A nanobody against the ribonuclease P protein of a Legionellales bacterium: design review

The target was the ribonuclease P protein component from a Legionellales bacterium, part of the enzyme that trims precursor tRNAs. The site posed a mixed chemical problem. A greasy helical patch, with the target's P19, F22, A23, F26 and A27, lay beside strands and loops carrying its basic residues R42, R58 and K94. A binder had to cover the first without ignoring the second. All structures and outcomes here came from a structure prediction model; no binding was measured.

Target sequence: MTASYLREGFRFYNRLQRPTEFAAVFASNNKSSDEVFLFLARKNGTDIARLGVTVPKRHITKAVDRNRAKRIIRESFRLQKKKLKGMDVVVLVKKEINKNKSKYADALNRHWEKVTE

Starting nanobody: QVQLVESGGGSVQAGGSLRLSCAASGNGYSLDIVGWFRQGPGKEREGVASIFTSSGATYYTDSVKGRFTISQDNAKNTIYLQMNSLKPEDTAMYFCAGLSLPTSGSGGGNDYIYWGRGTQVTVSS

In silico complex, binder last:
């Protein structure tokens, strides 16, 4: 097998995959919300941070815009993975995200901080 | 939009049973996860039980395992919480909430978590 460079910092095991995992996070009382984002989080009993992202198709618009929102959230998650160790987090995007991604960096960081403490 | 309406709350003596219902209505949205939450006097809202509607997978918080059962009736668009062996500590306002996930290919409104208004459960000793 030729060596290939895997995408660093957001791997398959960093994704919420199983229905039971989502059900457990949903029953959590740990949340942070603003006009754009809803974060739900739960301790998962492991050393791994995991993320699920929801960007609804029906408000929408173009797949490129949904993919941009997911990318912004995943990039923010990658930078916080150490702090998020042992957490399962679901992020729900409640409305359209502006193309200027720096506008959301502080808001996302506040949410990560709130659900980790 | 999806509306969730809870019913079945009331007063009961310790050891008794109640069944809560959460009826979903709206313009054709699928809820992928439905959960029951409760908020006791002076306490934060806590999750009680949830069900992933497509597979039937369930979750229960430790304090209710073995006593509470979440179930669904797809024909009636209703989620139930059967509460047995009730204790005074179970006294709370009980809320139904629903979530649409991206992996199911559906979503709803500006908020993807829909909350009911709650139904009171009071357990006396």

Numbering is sequential along each chain, not an antibody scheme. In the starting model, the binder's I33, F37, Y59, L99 and I113 covered the helical patch, and F52 and A57 sat on the target's P19. The side chain of S50 hydrogen-bonded to the backbone of the target's A23. In CDR3, P102 packed on the target's T54, and Y112 on its L92 and K94. Each variant below was built on the parent, meaning the best design so far.

1. The first variant combined F52Y in CDR2 with S100D in CDR3. In the parent, F52 packed on the target's P19, while S100 had no steady contact with the target. The pair was disfavored by the calculation, and the starting design remained the parent. The model did not settle on a reliable placement for this variant, so there were no new contacts to interpret. Nothing showed which change was responsible.

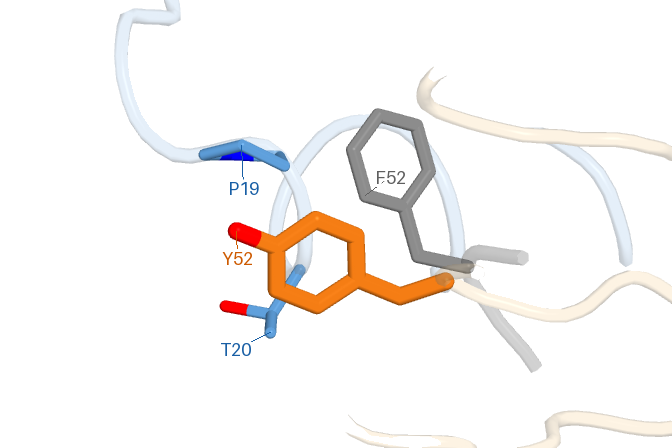
F52Y in CDR2, with the old side chain in gray, the new one in orange and the target's P19 and T20 in blue. Throughout, dashed lines are the polar contacts of just the one model drawn; only those that persist from model to model count as bonds in the text.

2. This variant carried F52W, Y59P and A97G. F52 again started on the target's P19. Y59 packed on the target's A23, A24, A27 and R42 and hydrogen-bonded to R42, and A97 only grazed the target's F26. By the model, the variant was about as likely to bind as the parent, which was kept. The binder had taken up a different pose: W52 packed on the target's F22 and G52, P59 moved to its Q17 and P19, and G97 still grazed F26. Because the whole placement changed, the near-tie said little about any one position.

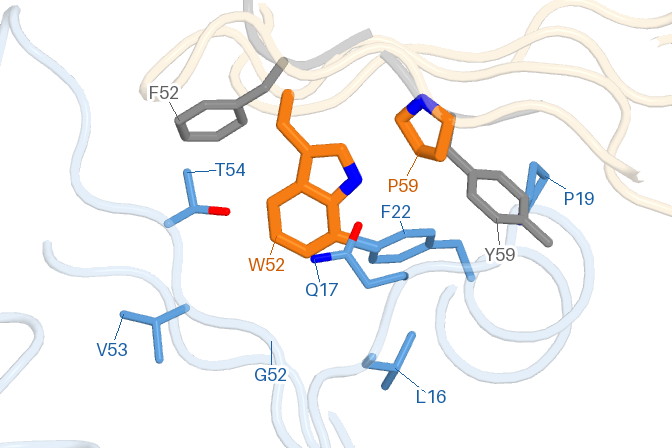
F52W and Y59P, with the old binder laid onto the new pose, near the target's L16, Q17, P19, F22, G52, V53 and T54.

3. Two neighbors in CDR3 changed together, P102G and T103L. P102 had packed on the target's T54, and T103 had touched nothing steadily. The calculation strongly favored this variant, and both changes passed into the new parent. Direct contacts at the two positions were slight: G102 brushed the target's P56 and R58, and L103 brushed T54. The gains were elsewhere, with F37 reaching the target's N29, F52 reaching F22, and the backbone of T58 hydrogen-bonding to T20. Perhaps the smaller glycine let the loop sit differently, but the two changes were never separated.

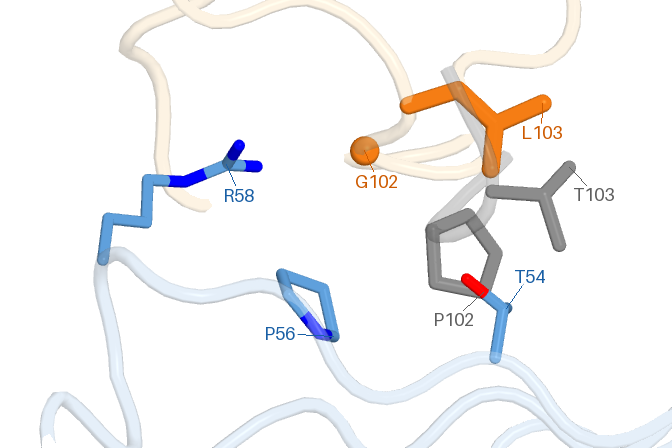
P102G and T103L, with the old binder laid onto the new pose, near the target's T54, P56 and R58.

4. Next came V34I in CDR1 with F52Y and S55R in CDR2. V34 had lightly touched the target's F26, F52 had packed on its P19 and F22, and S55 had packed on P19. This variant was expected to enhance affinity, by a clear but not dramatic margin, and all three changes were carried forward. Y52 kept both of the old contacts, as its aromatic ring would allow, and R55 and I34 also touched what their predecessors had. Since L101 lost its packing on the target's T54, the contacts did not explain the gain.

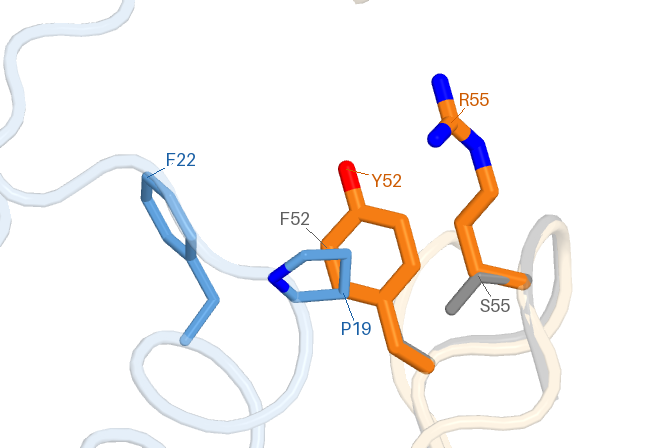
F52Y and S55R in CDR2, near the target's P19 and F22.

5. A97T and G109T were both in CDR3. A97 packed on the target's F26 in this parent, and G109 lightly touched H59. The pair was far less likely to bind, by the model, and was dropped. Neither threonine held a steady contact, and the pose shifted: I33 left the target's F22, A23 and F26 for P19, while F37 picked up A23 and A24. Threonine is larger and more polar than alanine, which may have suited the spot beside F26 poorly, though G109T could have contributed.

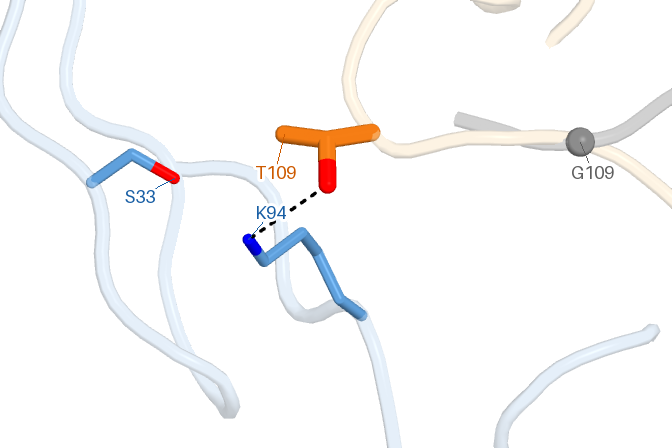
G109T in CDR3, with the old binder laid onto the new pose, near the target's S33 and K94.

6. Here G35R in CDR1 was joined by L101I and G105T in CDR3. All three old residues made only light contacts: G35 with the target's F26, L101 with its T54, P56 and L92, and G105 with its R58. The calculation strongly disfavored the variant, so the parent stood. No dependable pose emerged. A large, charged arginine close to the greasy F26 is a plausible cause, but the three changes were not tested apart.

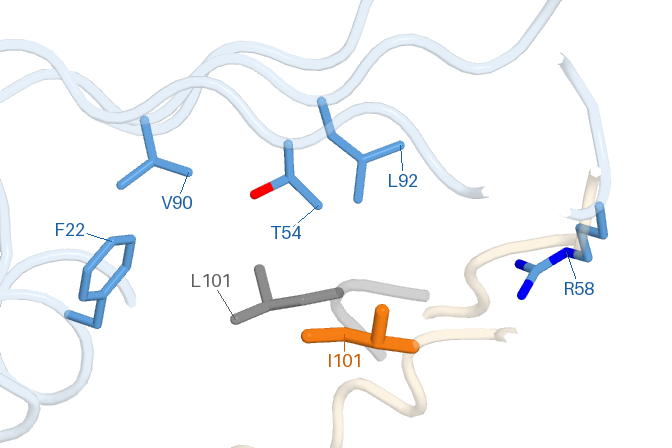
L101I in CDR3, with the variant laid onto the earlier design's pose, near the target's F22, T54, R58, V90 and L92.

7. Y59G in CDR2 was paired with G109L in CDR3. Y59 packed on the target's A23, A24, A27 and R42, and G109 lightly touched H59. Affinity was expected to fall sharply, and neither change was kept. G59 offered only a backbone hydrogen bond to the target's T20, and L109 found no steady partner. The pose shifted, with I33 losing the target's A23 and F26, and F37 losing F26. Glycine has no side chain to replace the tyrosine's broad packing, which probably mattered, although G109L was present too.

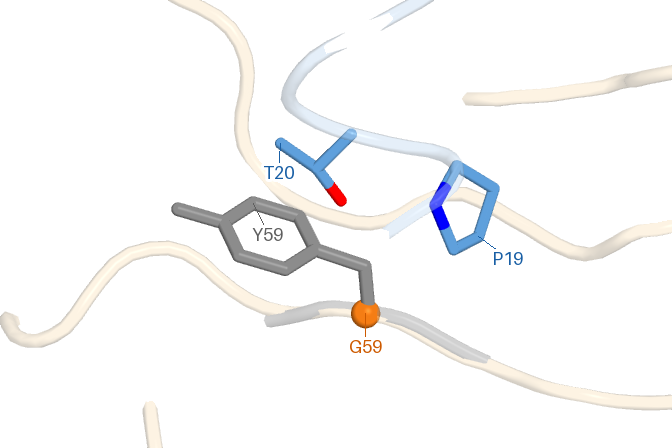
Y59G in CDR2, with the old binder laid onto the new pose, near the target's P19 and T20.

8. This variant brought together I33W, A57V and L101V. I33 packed on the target's F22, A23 and F26, A57 on its P19 and T20, and L101 lightly touched T54, P56 and L92. The model rated it much less likely to bind, and the parent was unchanged. With no trustworthy pose, the contacts could not be compared. Tryptophan is much bulkier than isoleucine and may not have fitted against the helix, but that remains a guess among three changes.

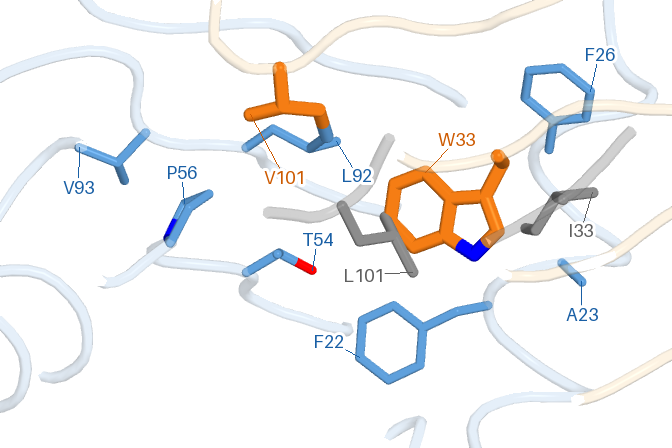
I33W and L101V, near the target's F22, A23, F26, T54, P56, L92 and V93.

9. Y59L, S100E and Y112E were tried together. Y59 covered the target's A23, A24, A27 and R42. S100 grazed R58 and L92, and Y112 packed on R58, L92 and K94 while hydrogen-bonding to H59. A large drop in affinity was expected, so the parent was retained. The model again found no pose it could trust. Two glutamates near basic target residues sound favorable on charge alone, so the simultaneous loss of two tyrosine rings is the likelier problem.

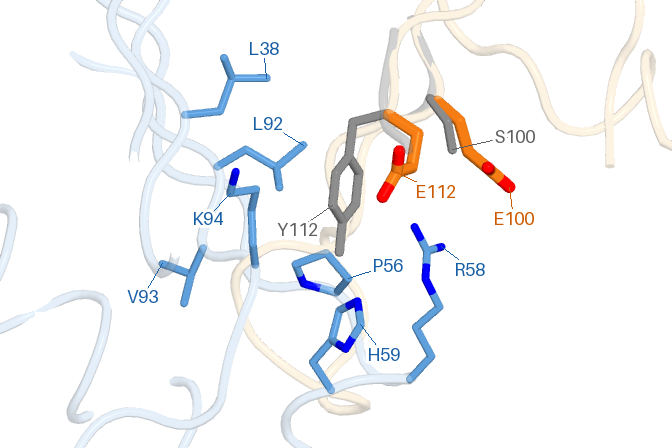
S100E and Y112E in CDR3, with the variant laid onto the earlier design's pose, near the target's L38, P56, R58, H59, L92, V93 and K94.

10. I33E, Y52D and S106Y followed. I33 lay on the target's F22, A23 and F26, Y52 on its P19 and F22, and S106 barely reached R58. The calculation disfavored this combination heavily, and nothing was carried forward. The interface could not be placed with confidence. Two acidic side chains had replaced nonpolar or aromatic ones facing a greasy surface, a likely reason for the result, with S106Y an untested third factor.

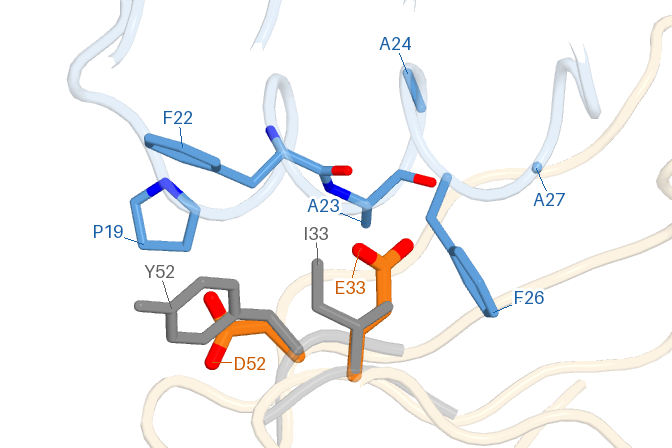
I33E and Y52D, with the variant laid onto the earlier design's pose, near the target's P19, F22, A23, A24, F26 and A27.

11. Y52N in CDR2 was combined with L99M in CDR3. Y52 packed on the target's P19 and F22, and L99 on its F26 and L40. By the model, the variant was far less likely to bind, and it was set aside. M99 preserved both of the leucine's contacts, whereas N52 kept P19 but lost F22. F37 also lost the target's N29, and Y112 lost R58. Asparagine is smaller, more polar and has no ring, so position 52 is the more probable weak point.

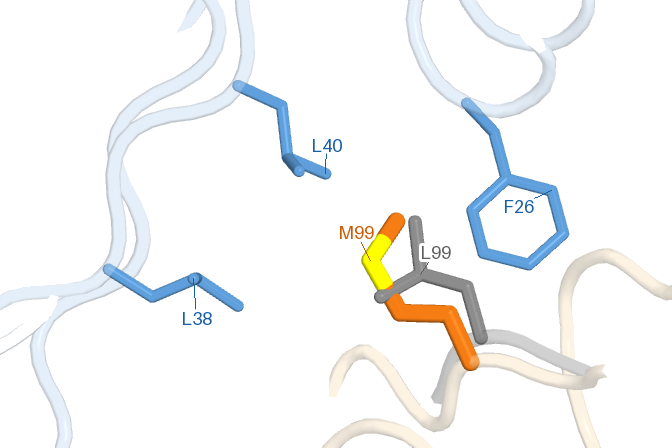
L99M in CDR3, near the target's F26, L38 and L40.

12. Three modest substitutions came next: I33L, L101S and L103T. I33 packed on the target's F22, A23 and F26, L101 lightly touched T54, P56 and L92, and L103 had no steady contact. The set was expected to reduce affinity, plainly though not drastically, and the parent stayed. L33 kept A23 and F26 but lost F22. The backbone of S101 hydrogen-bonded to the target's R58, and T103 grazed that residue. Y52 lost F22 and L99 lost L40, so the lost greasy packing may have outweighed the new polar contact.

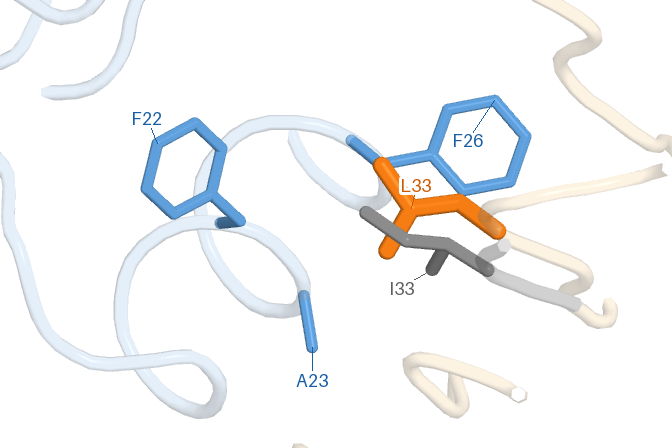
I33L in CDR1, near the target's F22, A23 and F26.

13. A57W, N110Y and Y112V put two larger aromatic residues in and took one out. A57 packed on the target's P19 and T20, and N110 had no steady contact. Y112 packed on R58, L92 and K94 and hydrogen-bonded to H59. The outcome was strongly disfavored by the calculation, leaving the parent in place. No pose was reliable enough to read. Tryptophan is far larger than alanine and may have crowded the P19 contact, but the loss of Y112 could equally have counted.

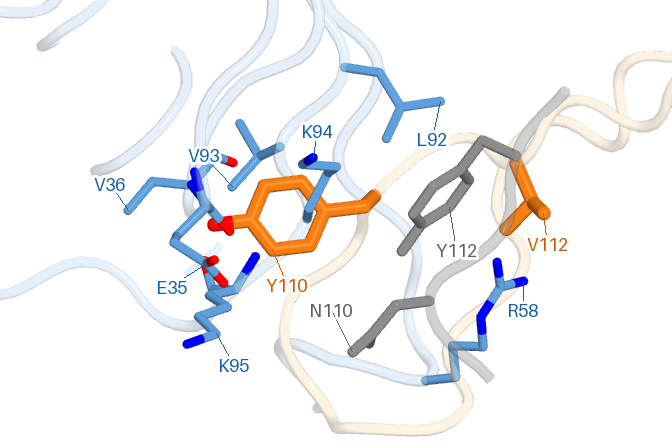
N110Y and Y112V, with the variant laid onto the earlier design's pose, near the target's E35, V36, R58, L92, V93, K94 and K95.

14. This variant had R55S, which restored the starting residue, along with S100D and G108R. R55 packed on the target's P19, S100 grazed R58 and L92, and G108 had no steady contact. The calculation favored it clearly, and all three changes entered the new parent. S55 still packed on P19, and R108 touched nothing steadily. D100 formed a salt bridge with the target's R58, and this pairing of opposite charges is the most visible candidate for the gain, although no variant isolated it.

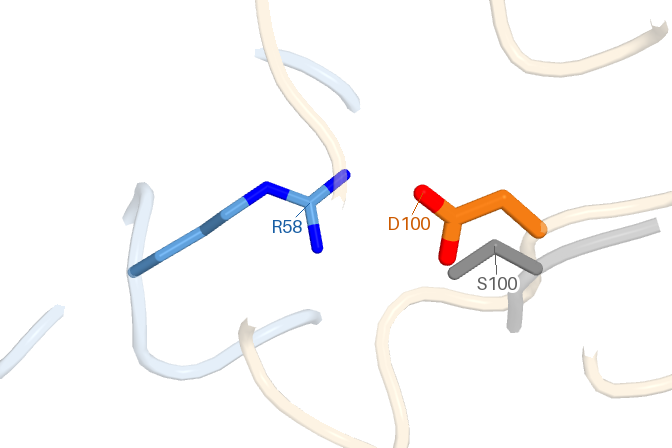
S100D in CDR3, near the target's R58.

15. Y52F, G102P and L103T each returned a position to its starting residue. Y52 packed on the target's P19 and F22, G102 lightly touched P56 and R58, and L103 had no steady contact. The variant was much less likely to bind, by the model, and was rejected. F52 kept only P19, and neither P102 nor T103 found a steady contact. Other losses included S50's packing on the target's A23, T58's backbone hydrogen bond to T20 and Y59's hydrogen bond to R42. The loop pair probably supports contacts beyond itself, though Y52F was also involved.

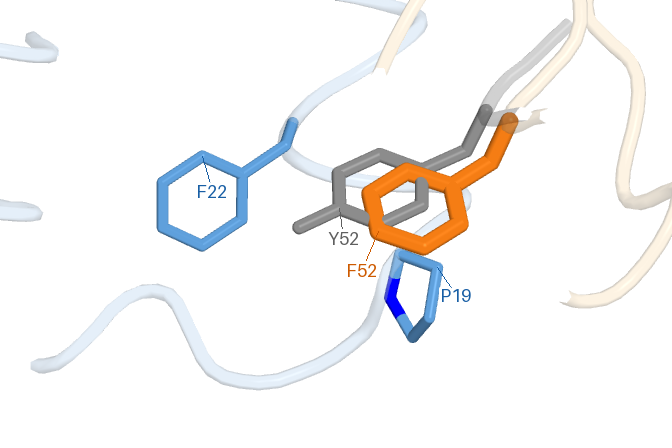
Y52F in CDR2, near the target's P19 and F22.

16. S104G and Y112P were both in CDR3. S104 had no steady contact, while Y112 hydrogen-bonded to the target's H59 and packed on L92 and K94. The calculation rated the variant level with the parent, which was kept. P112 gave up the hydrogen bond but packed on L38 as well as L92 and K94. The added nonpolar contact may have offset the lost polar one.

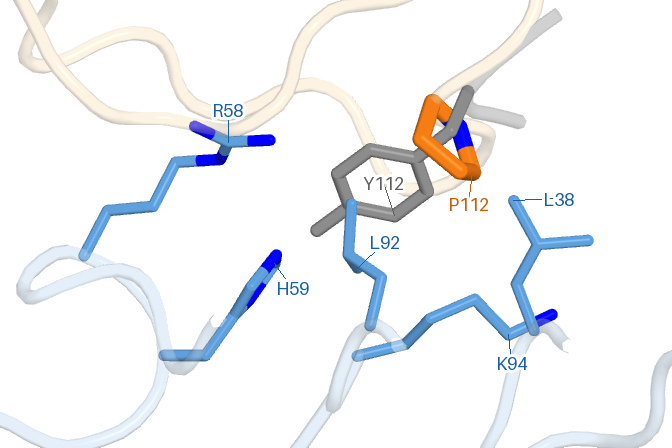
Y112P in CDR3, near the target's L38, R58, H59, L92 and K94.

The best design overall was the one carrying R55S, S100D and G108R on top of the earlier accepted changes. It was strongly favored over the starting nanobody, with a confidently predicted interface. It differed from the start by V34I, F52Y, S100D, P102G, T103L and G108R.

Final nanobody: QVQLVESGGGSVQAGGSLRLSCAASGNGYSLDIIGWFRQGPGKEREGVASIYTSSGATYYTDSVKGRFTISQDNAKNTIYLQMNSLKPEDTAMYFCAGLDLGLSGSGRGNDYIYWGRGTQVTVSS

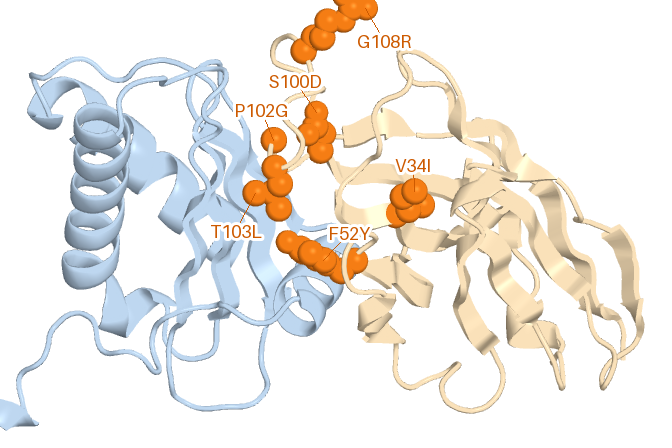
The whole final complex, with the target in pale blue, the binder in pale orange and the side chains that differ from the start as orange spheres.

What the predictions favor for this target is a mostly nonpolar and aromatic surface over the helical patch, with an acidic residue placed at its basic edge. I33 is best left alone: leucine, tryptophan and glutamate there all appeared in disfavored variants, always in company. Y59 is the broadest contact, and glycine and leucine came with large losses, while proline drew level only in a different pose. At position 52, an aromatic residue that reaches both the target's P19 and F22 looks best. Tyrosine failed in one early pair but belonged to a later favored set, and asparagine and aspartate fared badly.

Small residues are the safer choice at 57 and 97, and L99 and L101 are best kept, although none of these was tested alone. G102 with L103 should be treated as a unit, since adding the pair helped and a variant reversing it did badly. Aspartate at 100 can meet the target's R58, but it succeeded only after the loop had changed. Position 112 is more tolerant, since proline matched tyrosine there, while glutamate and valine appeared only in disfavored sets. The main things to avoid are charge facing the helical patch, bulk where alanine or glycine now sits, and several changes at once to residues that already pack well.